# Editing a minibinder against the glutamate mutase S-chain

A tryptophan on a target helix is the most distinctive residue of this site, which continues across aliphatic side chains, histidines and glutamates to a strand and a proline-containing loop. The target is the glutamate mutase S-chain from Streptomyces venezuelae, possibly a single domain of it, and the binder is a helical protein of 89 residues. None of these binders has been made or assayed, so all structures and binding effects are computed.

Target sequence: MTPSARPQPLRSPEPSRRVLLTTGSSDAHTWNLVHLQLFLEEHGHSVLNLGPCVPEQLLVDTARMTSPDLVVLSSVNGHGHQDGLRAARALRADRKTRTVPMVIGGLLGISPEGAETRTAELLDAGYDEVYADGTPPTALLRRLAGLGGACTGRAAA

Starting binder: NKKSKKSKRIRRILEKELELIENFFKYNDLSEKEIKEARKEMKDGLEYMLKEMGVSKKEIDKALKIYDKMFDLAKKGKFDEAREFLKKQ

Predicted complex (target, then binder):
């Protein structure tokens, strides 16, 4: 017995994912995190938001305890490259979180010079994607839809 | 009622902001100077976000006053009081 033909707000075939959302240890901004959280929740995903100024060990401890499908680091203070390297190295060093999918975006450096080097370093440190400044948040939806336990080596576009 | 929809969105934003303020104080042992600097960046960012949403100046000012009260309560460790204050807004 079928009660209603009304479309669901969520896409039925897209699984709900668990996202651990964080920023860099030096970044006190919250607006980017609130924006992303609301966006992801509106698209059916579960978000645990660590907020601003996240110490690397807290990130690792939380990822260890909650086993997220994706770690998202969003930073807008211009120091996301340095903070992102430390975060990735910490997650990679812990046996339980070593393979967690990770992406990073935002204002990662203060100068356009060196952007290719910063991206390469972040990918080497273990990020699966590095999003350029201004990348729309729908890129996260595509990443989340592509999760299936497979490792991806795609470079950030 | 479009006024009601925008007010509900602002409330959701403030609820998330309070959660992040709570996390900020839980994770860190900060000097008064560090707290003041972080508060300014958080508040400026909230104002920026509300402006980008097209929220009127009056509603932005109201939201920033609510933010200040929540932050003051959270700074004193009164997180349950901050949540109750927000519910009454």
């Amino acid at each position: 017995m079928t009660p209603s033909a009304r479309p669901q707000p969520l896409r039925s075939p897209e699984p709900s994912r668990r996202v651990l959302l964080t920023t860099g240890s030096s970044d006190a901004h919250t607006w980017n995190l609130v924006h992303l959280q609301l966006f992801l929740e509106e698209h059916g995903h579960s978000v645990l938001n660590l907020g601003p100024c996240v110490p690397e060990q807290l990130l690792v401890d939380t990822a260890r305890m909650t086993s997220p499908d994706l770690v998202v680091l969003s930073s807008v203070n211009g120091h996301g490259h340095q903070d992102g390297l430390r975060a990735a190295r910490a997650l990679r060093a812990d046996r339980k979180t070593r393979t967690v999918p990770m992406v990073i975006g935002g204002l990662l450096g203060i100068s356009p010079e060196g952007a290719e080097t910063r991206t390469a370093e972040l990918l080497d440190a273990g990020y699966d994607e590095v999003y350029a400044d201004g990348t729309p948040p729908t890129a996260l939806l595509r990443r989340l839809a592509g999760l299936g336990g497979a490792c991806t080596g795609r470079a950030a576009a | 009622n479009k006024k009601s929809k925008k007010s509900k969105r602002i409330r959701r934003i403030l609820e998330k902001e309070l959660e992040l303020i709570e996390n900020f104080f839980k994770y860190n042992d900060l000097s008064e100077k560090e707290i003041k600097e972080a508060r300014k960046e958080m508040k400026d960012g909230l104002e920026y976000m509300l402006k980008e949403m097209g929220v009127s100046k009056k509603e932005i000012d109201k939201a920033l006053k609510i933010y200040d009260k929540m932050f003051d309560l959270a700074k004193k460790g009164k997180f349950d009081e901050a949540r109750e204050f927000l519910k009454k807004q």

The binder's first helix runs from target Glu42 and Leu38, past Val34 and Thr30, to the loop around Pro52. Its second helix meets target His29, Thr30, Trp31 and Val34. Each candidate carries several binder edits and is compared with the parent, the best design up to that point.

## K16H/N28I

Compared with the parent, the binder carrying K16H/N28I shows a large predicted loss of affinity. In the parent, Lys16 of helix 1 lies across target Val34, Gln37 and Leu38 and pairs with target Glu41, while binder loop residue Asn28 grazes target Cys53 and Pro55. The candidate cannot be placed reliably, so the contribution of each edit is unknown.

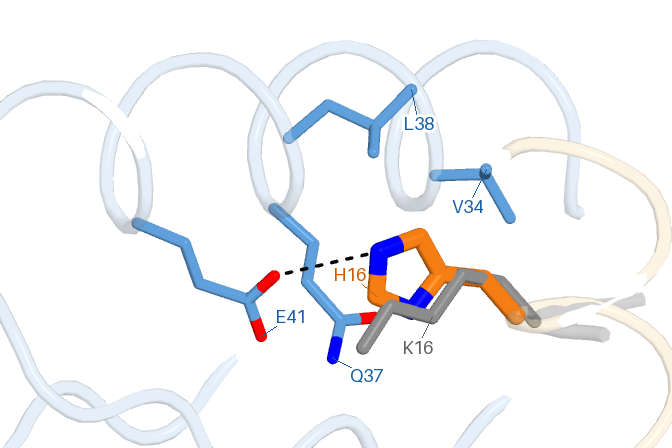
K16H beside target Val34, Gln37, Leu38 and Glu41, with the old side chain gray, the new one orange and target residues blue. Only one of the repeated predictions is pictured each time, with dashes for its possible hydrogen bonds; only those that persist from model to model count as bonds in the text.

## K16V/Y27N

Modeling suggests that the binder gains affinity upon K16V/Y27N. Binder Val16 gives up the salt bridge to target Glu41 and the contact with Leu38, but still rests against Val34 and Gln37. Farther along helix 1, Asn27 keeps the tyrosine's contact with target Leu58 and adds a hydrogen bond to the backbone of target Leu50. A compact nonpolar group and an amide facing the backbone may both suit their surroundings, although their effects are not separated. This candidate becomes the parent.

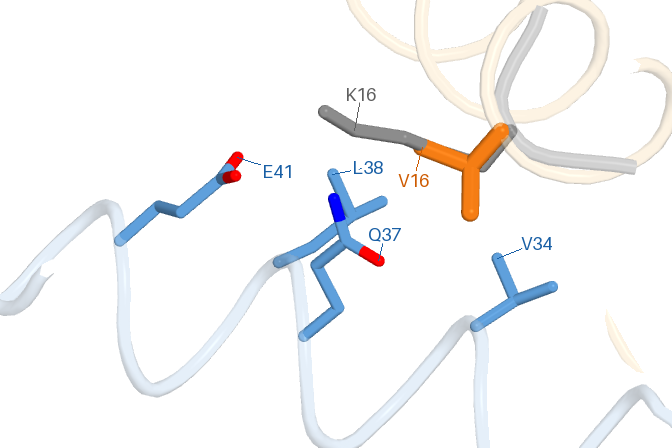
K16V with target Val34, Gln37, Leu38 and Glu41.

## N23R/N27R

Variant N23R/N27R is predicted to lower affinity. In helix 1, Arg23 preserves the asparagine's hydrogen bond to the target Asn49 backbone, while Arg27 bonds to the backbone of target Cys53 instead of Leu50. Elsewhere, binder Glu17 loses its hydrogen bond to target Thr30, and binder Leu20 leaves target Leu33. The long arginines may unsettle the middle of the helix.

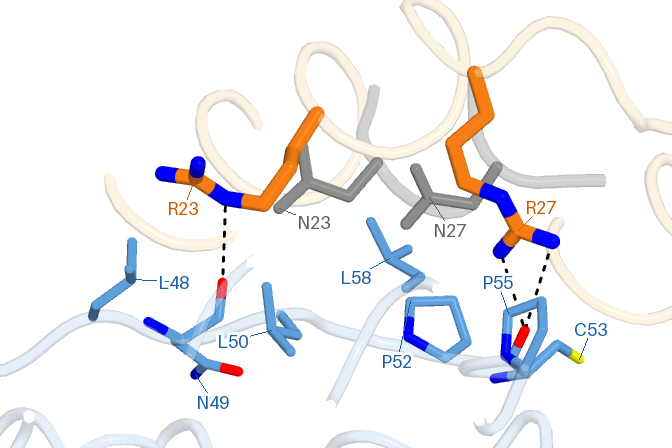
N23R and N27R with target Asn49, Leu50, Cys53, Pro55 and Leu58.

## R9N/N28R

Predicted binding with R9N/N28R worsens sharply. Asn9, early in helix 1, lacks the arginine's salt bridge to target Glu42. Binder Asn28 bonds to the target Cys53 backbone in the parent, and Arg28 extends this bonding to Leu50 and Pro52. However, the binder shifts, separating its Glu17, Leu20 and Phe24 from target Thr30, Leu33 and Cys53, respectively. The added loop bonds apparently fail to compensate.

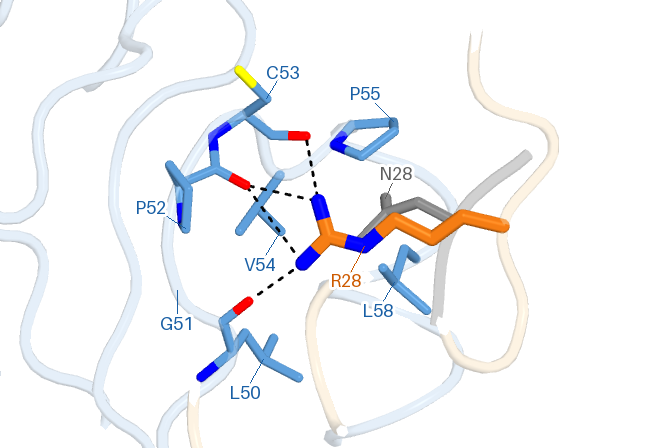
N28R with target Leu50, Pro52, Cys53 and Leu58, the old binder being superimposed on the new pose.

## R9W/F24I

For the R9W/F24I variant, computed binding is far weaker than the parent's. Binder Trp9 has no charge to offer target Glu42, and Ile24 removes the helix 1 ring that covers target Pro52 and Cys53. Aromatic rings often sit well against proline, but with no dependable model of this complex, that explanation remains tentative.

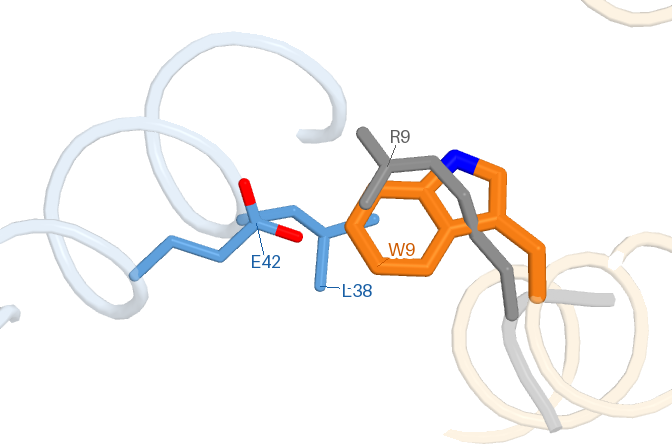
R9W with target Leu38 and Glu42.

## R9Y/L20M

Relative to the parent, the binder carrying R9Y/L20M is expected to lose much of its affinity. Binder Tyr9 finds no lasting partner in place of target Glu42. Met20, in mid-helix 1, retains the leucine's contacts with target Thr30, Leu33, Asn49 and Gly51 and also reaches Val34. Yet binder Glu17 releases target Thr30, and Phe24 lifts off target Pro52 and Cys53, which suggests a poorer fit for the helix overall.

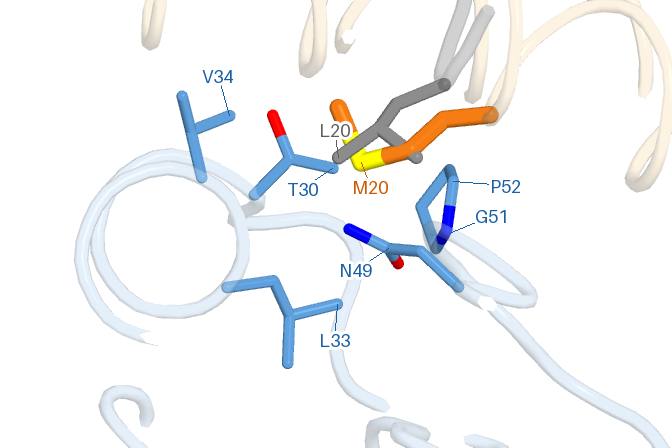
L20M among target Thr30, Leu33, Val34, Asn49 and Gly51.

## E41K/M53Y

Modeling indicates a gain in affinity upon E41K/M53Y, both in helix 2. Binder Glu41 only brushes target Ala28 and His29, whereas the longer lysine lies against His29. Binder Met53 has no persistent target contact, but Tyr53 hydrogen-bonds to target His35. Either histidine interaction could underlie the gain. It comes despite the loss of the salt bridge between binder Arg9 and target Glu42, so that pair appears dispensable here. Both edits are carried forward.

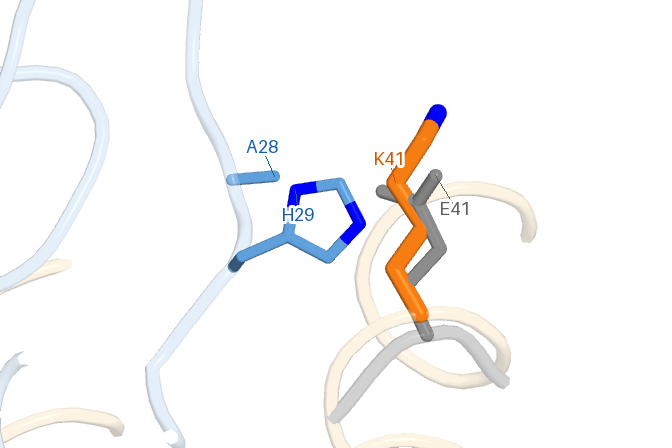
E41K with target Ala28 and His29.

## I10V/E52M

Variant I10V/E52M is predicted to preserve affinity. Neither binder position 10 in helix 1 nor position 52 in helix 2 engages the target consistently, before or after editing, which fits the neutral result. The parent is kept.

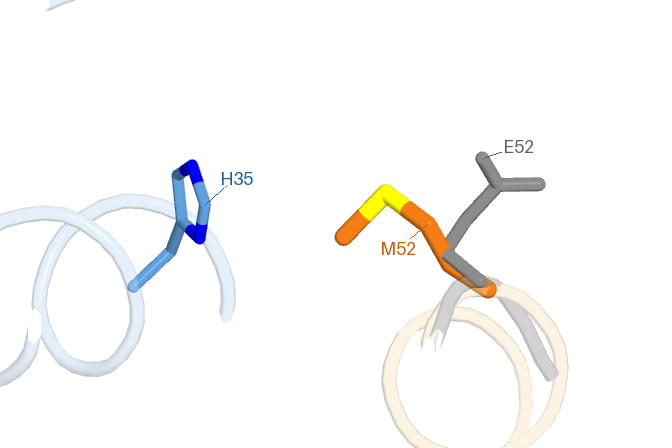
E52M near target His35.

## K41Q/M49L

Computed binding with K41Q/M49L worsens greatly. In helix 2, Gln41 stays against target His29 and adds a hydrogen bond to it, while Leu49 keeps the methionine's contact with target Val34 and gains His35. These contacts do not explain the decline. Removal of the lysine's charge is one untested possibility.

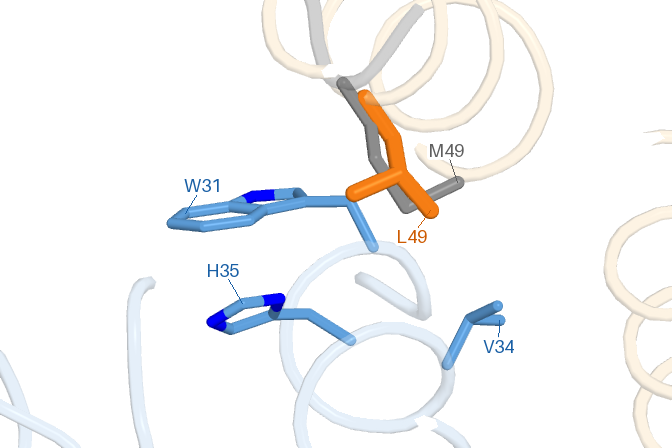
M49L with target Trp31, Val34 and His35.

## N28P/Y53N

The N28P/Y53N variant has far weaker predicted binding than the parent. Binder Pro28 cannot donate a hydrogen bond to the target Cys53 backbone, and binder Asn53 is probably too short to reach target His35. Binder Glu17, Leu20 and Phe24 also lose their respective contacts with target Thr30, Leu33 and Cys53. The return of the binder Arg9 salt bridge does not offset these losses.

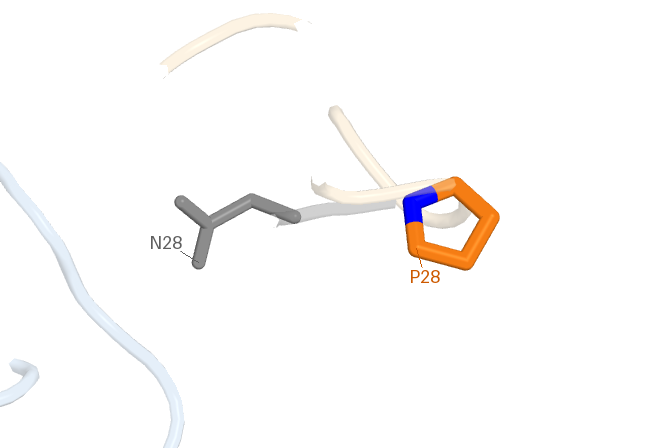
N28P with the old binder superimposed on the new pose and no target residue near enough to draw.

## E17Y/N23S/Y48A/Y53F

Against the parent, the binder carrying E17Y/N23S/Y48A/Y53F shows a steep predicted drop in affinity. The helix 1 edits replace the side chains that bond to target Thr30 and Asn49. In helix 2, Ala48 removes the ring lying against target Trp31, and Phe53 lacks the hydroxyl for target His35. No credible arrangement of the complex emerges, and no single edit can be blamed.

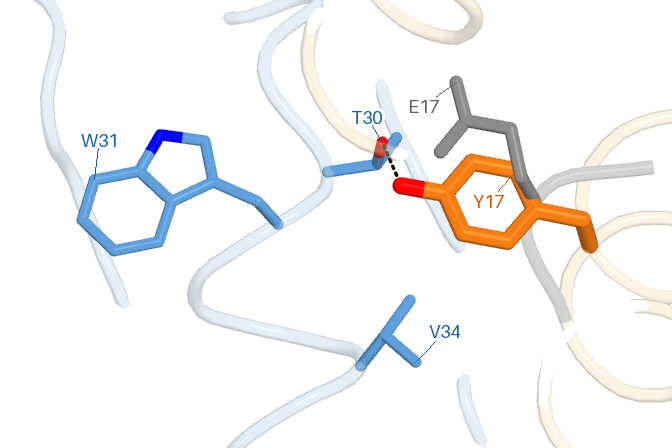
E17Y with target Thr30, Trp31 and Val34.

## R12K/E17K/L20Q/M42Y

Modeling suggests that much affinity is lost upon R12K/E17K/L20Q/M42Y. Lys12 keeps the charge with which binder Arg12 pairs to target Glu41, but Lys17 reverses the charge facing target Thr30. Gln20 brings a polar amide to the leucine's place by target Leu33, and Tyr42 adds bulk where the helix 2 methionine meets target Thr30 and Pro52. The binder's position is too uncertain to distinguish these effects.

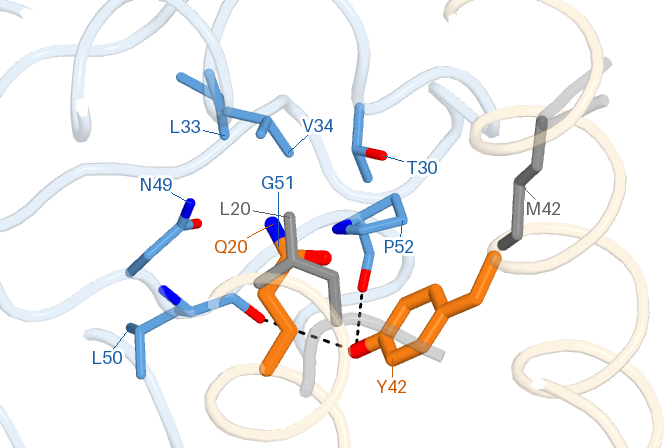
L20Q and M42Y with target Thr30, Leu33, Asn49, Gly51 and Pro52.

## R12L/E17D

Variant R12L/E17D is predicted to lower affinity substantially. Binder Leu12 could still meet target Leu38, but cannot form the salt bridge to target Glu41. Binder Asp17 keeps the glutamate's charge with one less methylene and may fall short of target Thr30. This is inferred from the parent, because the candidate yields no trustworthy complex.

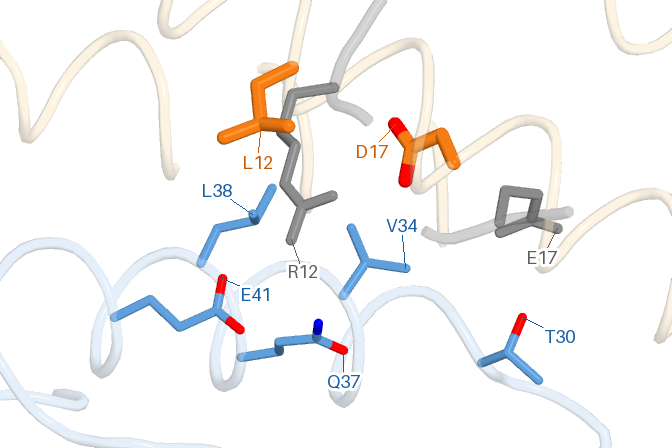
R12L and E17D with target Thr30, Val34, Leu38 and Glu41.

## Y48F/M49L/L50F/E52M

Predicted binding with Y48F/M49L/L50F/E52M improves. In helix 2, Phe48 keeps the tyrosine's contact with target Trp31, and Leu49 extends from target Val34 to Trp31 and His35. Binder Met52 now rests against target His35, while position 50 still has no regular target contact. The group plausibly forms a more continuous nonpolar face. Since M49L earlier accompanies a large loss and E52M no change, their value may depend on the other edits. This candidate becomes the parent.

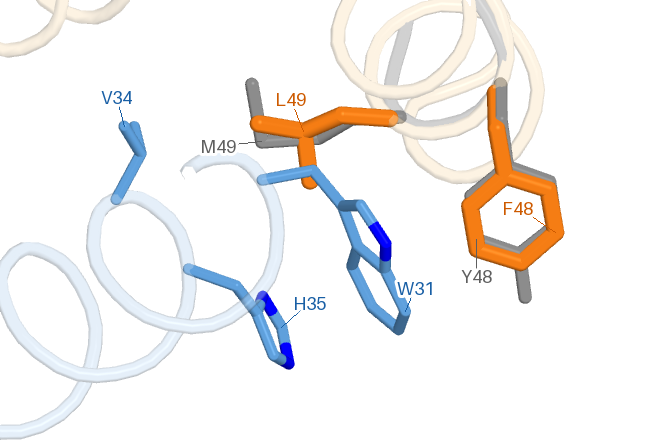
M49L and Y48F with target Trp31, Val34 and His35.

## E17V/M42S

For the E17V/M42S variant, modeled binding is much weaker than the parent's. Binder Val17 cannot make the side-chain hydrogen bond to target Thr30 and only skims Val34, while binder Ser42 hardly reaches Thr30. Both helices thus loosen their hold on the same threonine. Binder Asn27 also loses its bond to the target Leu50 backbone.

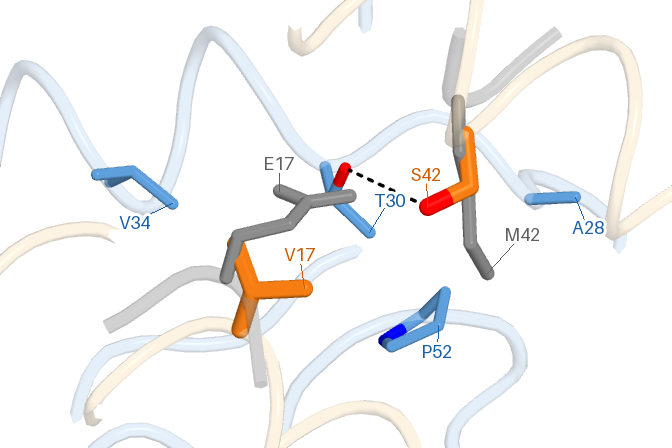
M42S and E17V with target Ala28, Thr30, Val34 and Pro52.

## I13Y/M42T

Compared with the parent, the binder carrying I13Y/M42T shows a large computed loss of affinity. Ile13 in helix 1 spans target Val34 and Leu38, whereas Tyr13 meets only Val34. Binder Thr42, like serine, makes marginal contact with target Thr30. Binder Leu20 also leaves target Leu33, and Asn23 lets go of the target Asn49 backbone, suggesting that the disturbance spreads along helix 1.

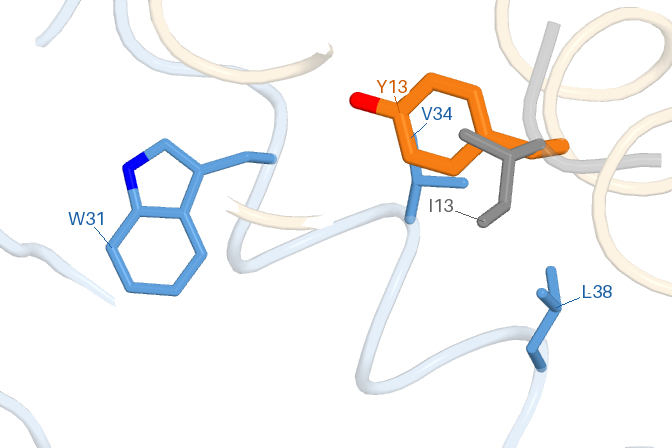
I13Y with target Trp31, Val34 and Leu38.

## V16I/M70I

Modeling indicates that the binder retains its affinity upon V16I/M70I. Binder Ile16 adds target Leu38 to the valine's contacts, while position 70 in helix 3 stays out of the interface. The extra packing may be balanced by binder Asn27 losing its bond to target Leu50 and binder Leu49 parting from target Trp31. The parent is unchanged.

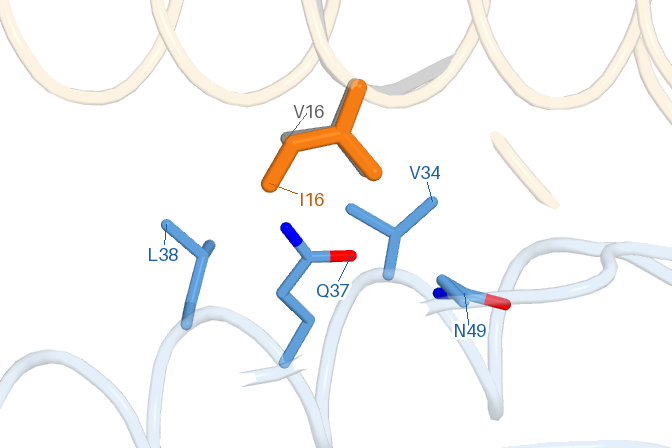
V16I with target Val34, Gln37, Leu38 and Asn49.

## E17T/M42L

Variant E17T/M42L is predicted to lower affinity greatly. Binder Leu42 maintains contact with target Thr30, but binder Thr17 loses the hydrogen bond to it and only grazes Val34. Binder Leu20 separates from target Leu33, and Asn23 and Asn27 from target Leu50. Nonpolar contact from position 42 therefore seems insufficient without the glutamate, although leucine's shape may also contribute.

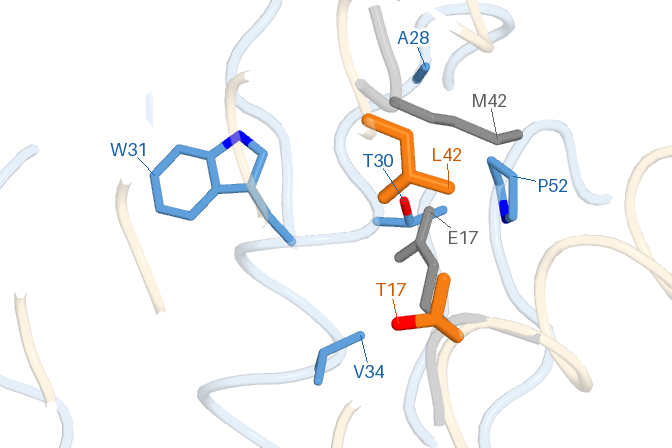
M42L and E17T with target Ala28, Thr30, Trp31 and Val34.

## The resulting design

The best design overall carries K16V/Y27N/E41K/Y48F/M49L/L50F/E52M/M53Y. It is predicted to bind far better than the starting binder, and its interface is modeled with confidence.

Final binder: NKKSKKSKRIRRILEVELELIENFFKNNDLSEKEIKEARKKMKDGLEFLFKMYGVSKKEIDKALKIYDKMFDLAKKGKFDEAREFLKKQ

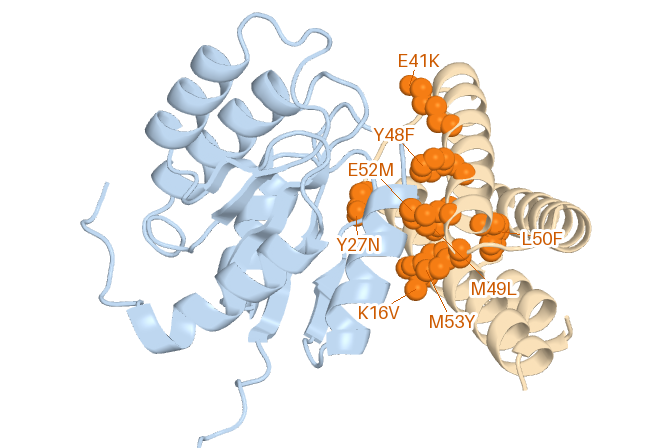
The whole final complex, with the target pale blue, the binder pale orange and side chains that differ from the start shown as orange spheres.

## What the target wants from a binder

No edit is tested alone, so these preferences are inferred from combinations. At the center, the predictions favor binder Glu17 bonded to target Thr30, flanked by Leu20 and Met42. Every candidate that replaces one of these has much weaker predicted binding.

Along helix 1, the predictions favor aliphatic side chains at positions 13 and 16 over target Val34, with valine or isoleucine acceptable at 16. They also favor Arg12 opposite target Glu41 and Phe24 against target Pro52 and Cys53. Binder asparagines at 23, 27 and 28 suit the target backbone at Asn49, Leu50 and Cys53.

On helix 2, the favored arrangement sets Lys41 against target His29 and a nonpolar group of Phe48, Leu49 and Met52 over target Trp31, Val34 and His35. Binder Tyr53 supplies a hydrogen bond to that last histidine.

The predictions disfavor shortening the side chains around target Thr30 or replacing the binder's asparagines with arginine. Replacing binder Arg9 also accompanies large predicted losses, even though its salt bridge is absent from the final design. Added peripheral contacts appear to be a poor trade whenever binder Glu17 leaves target Thr30 or binder Leu20 leaves target Leu33.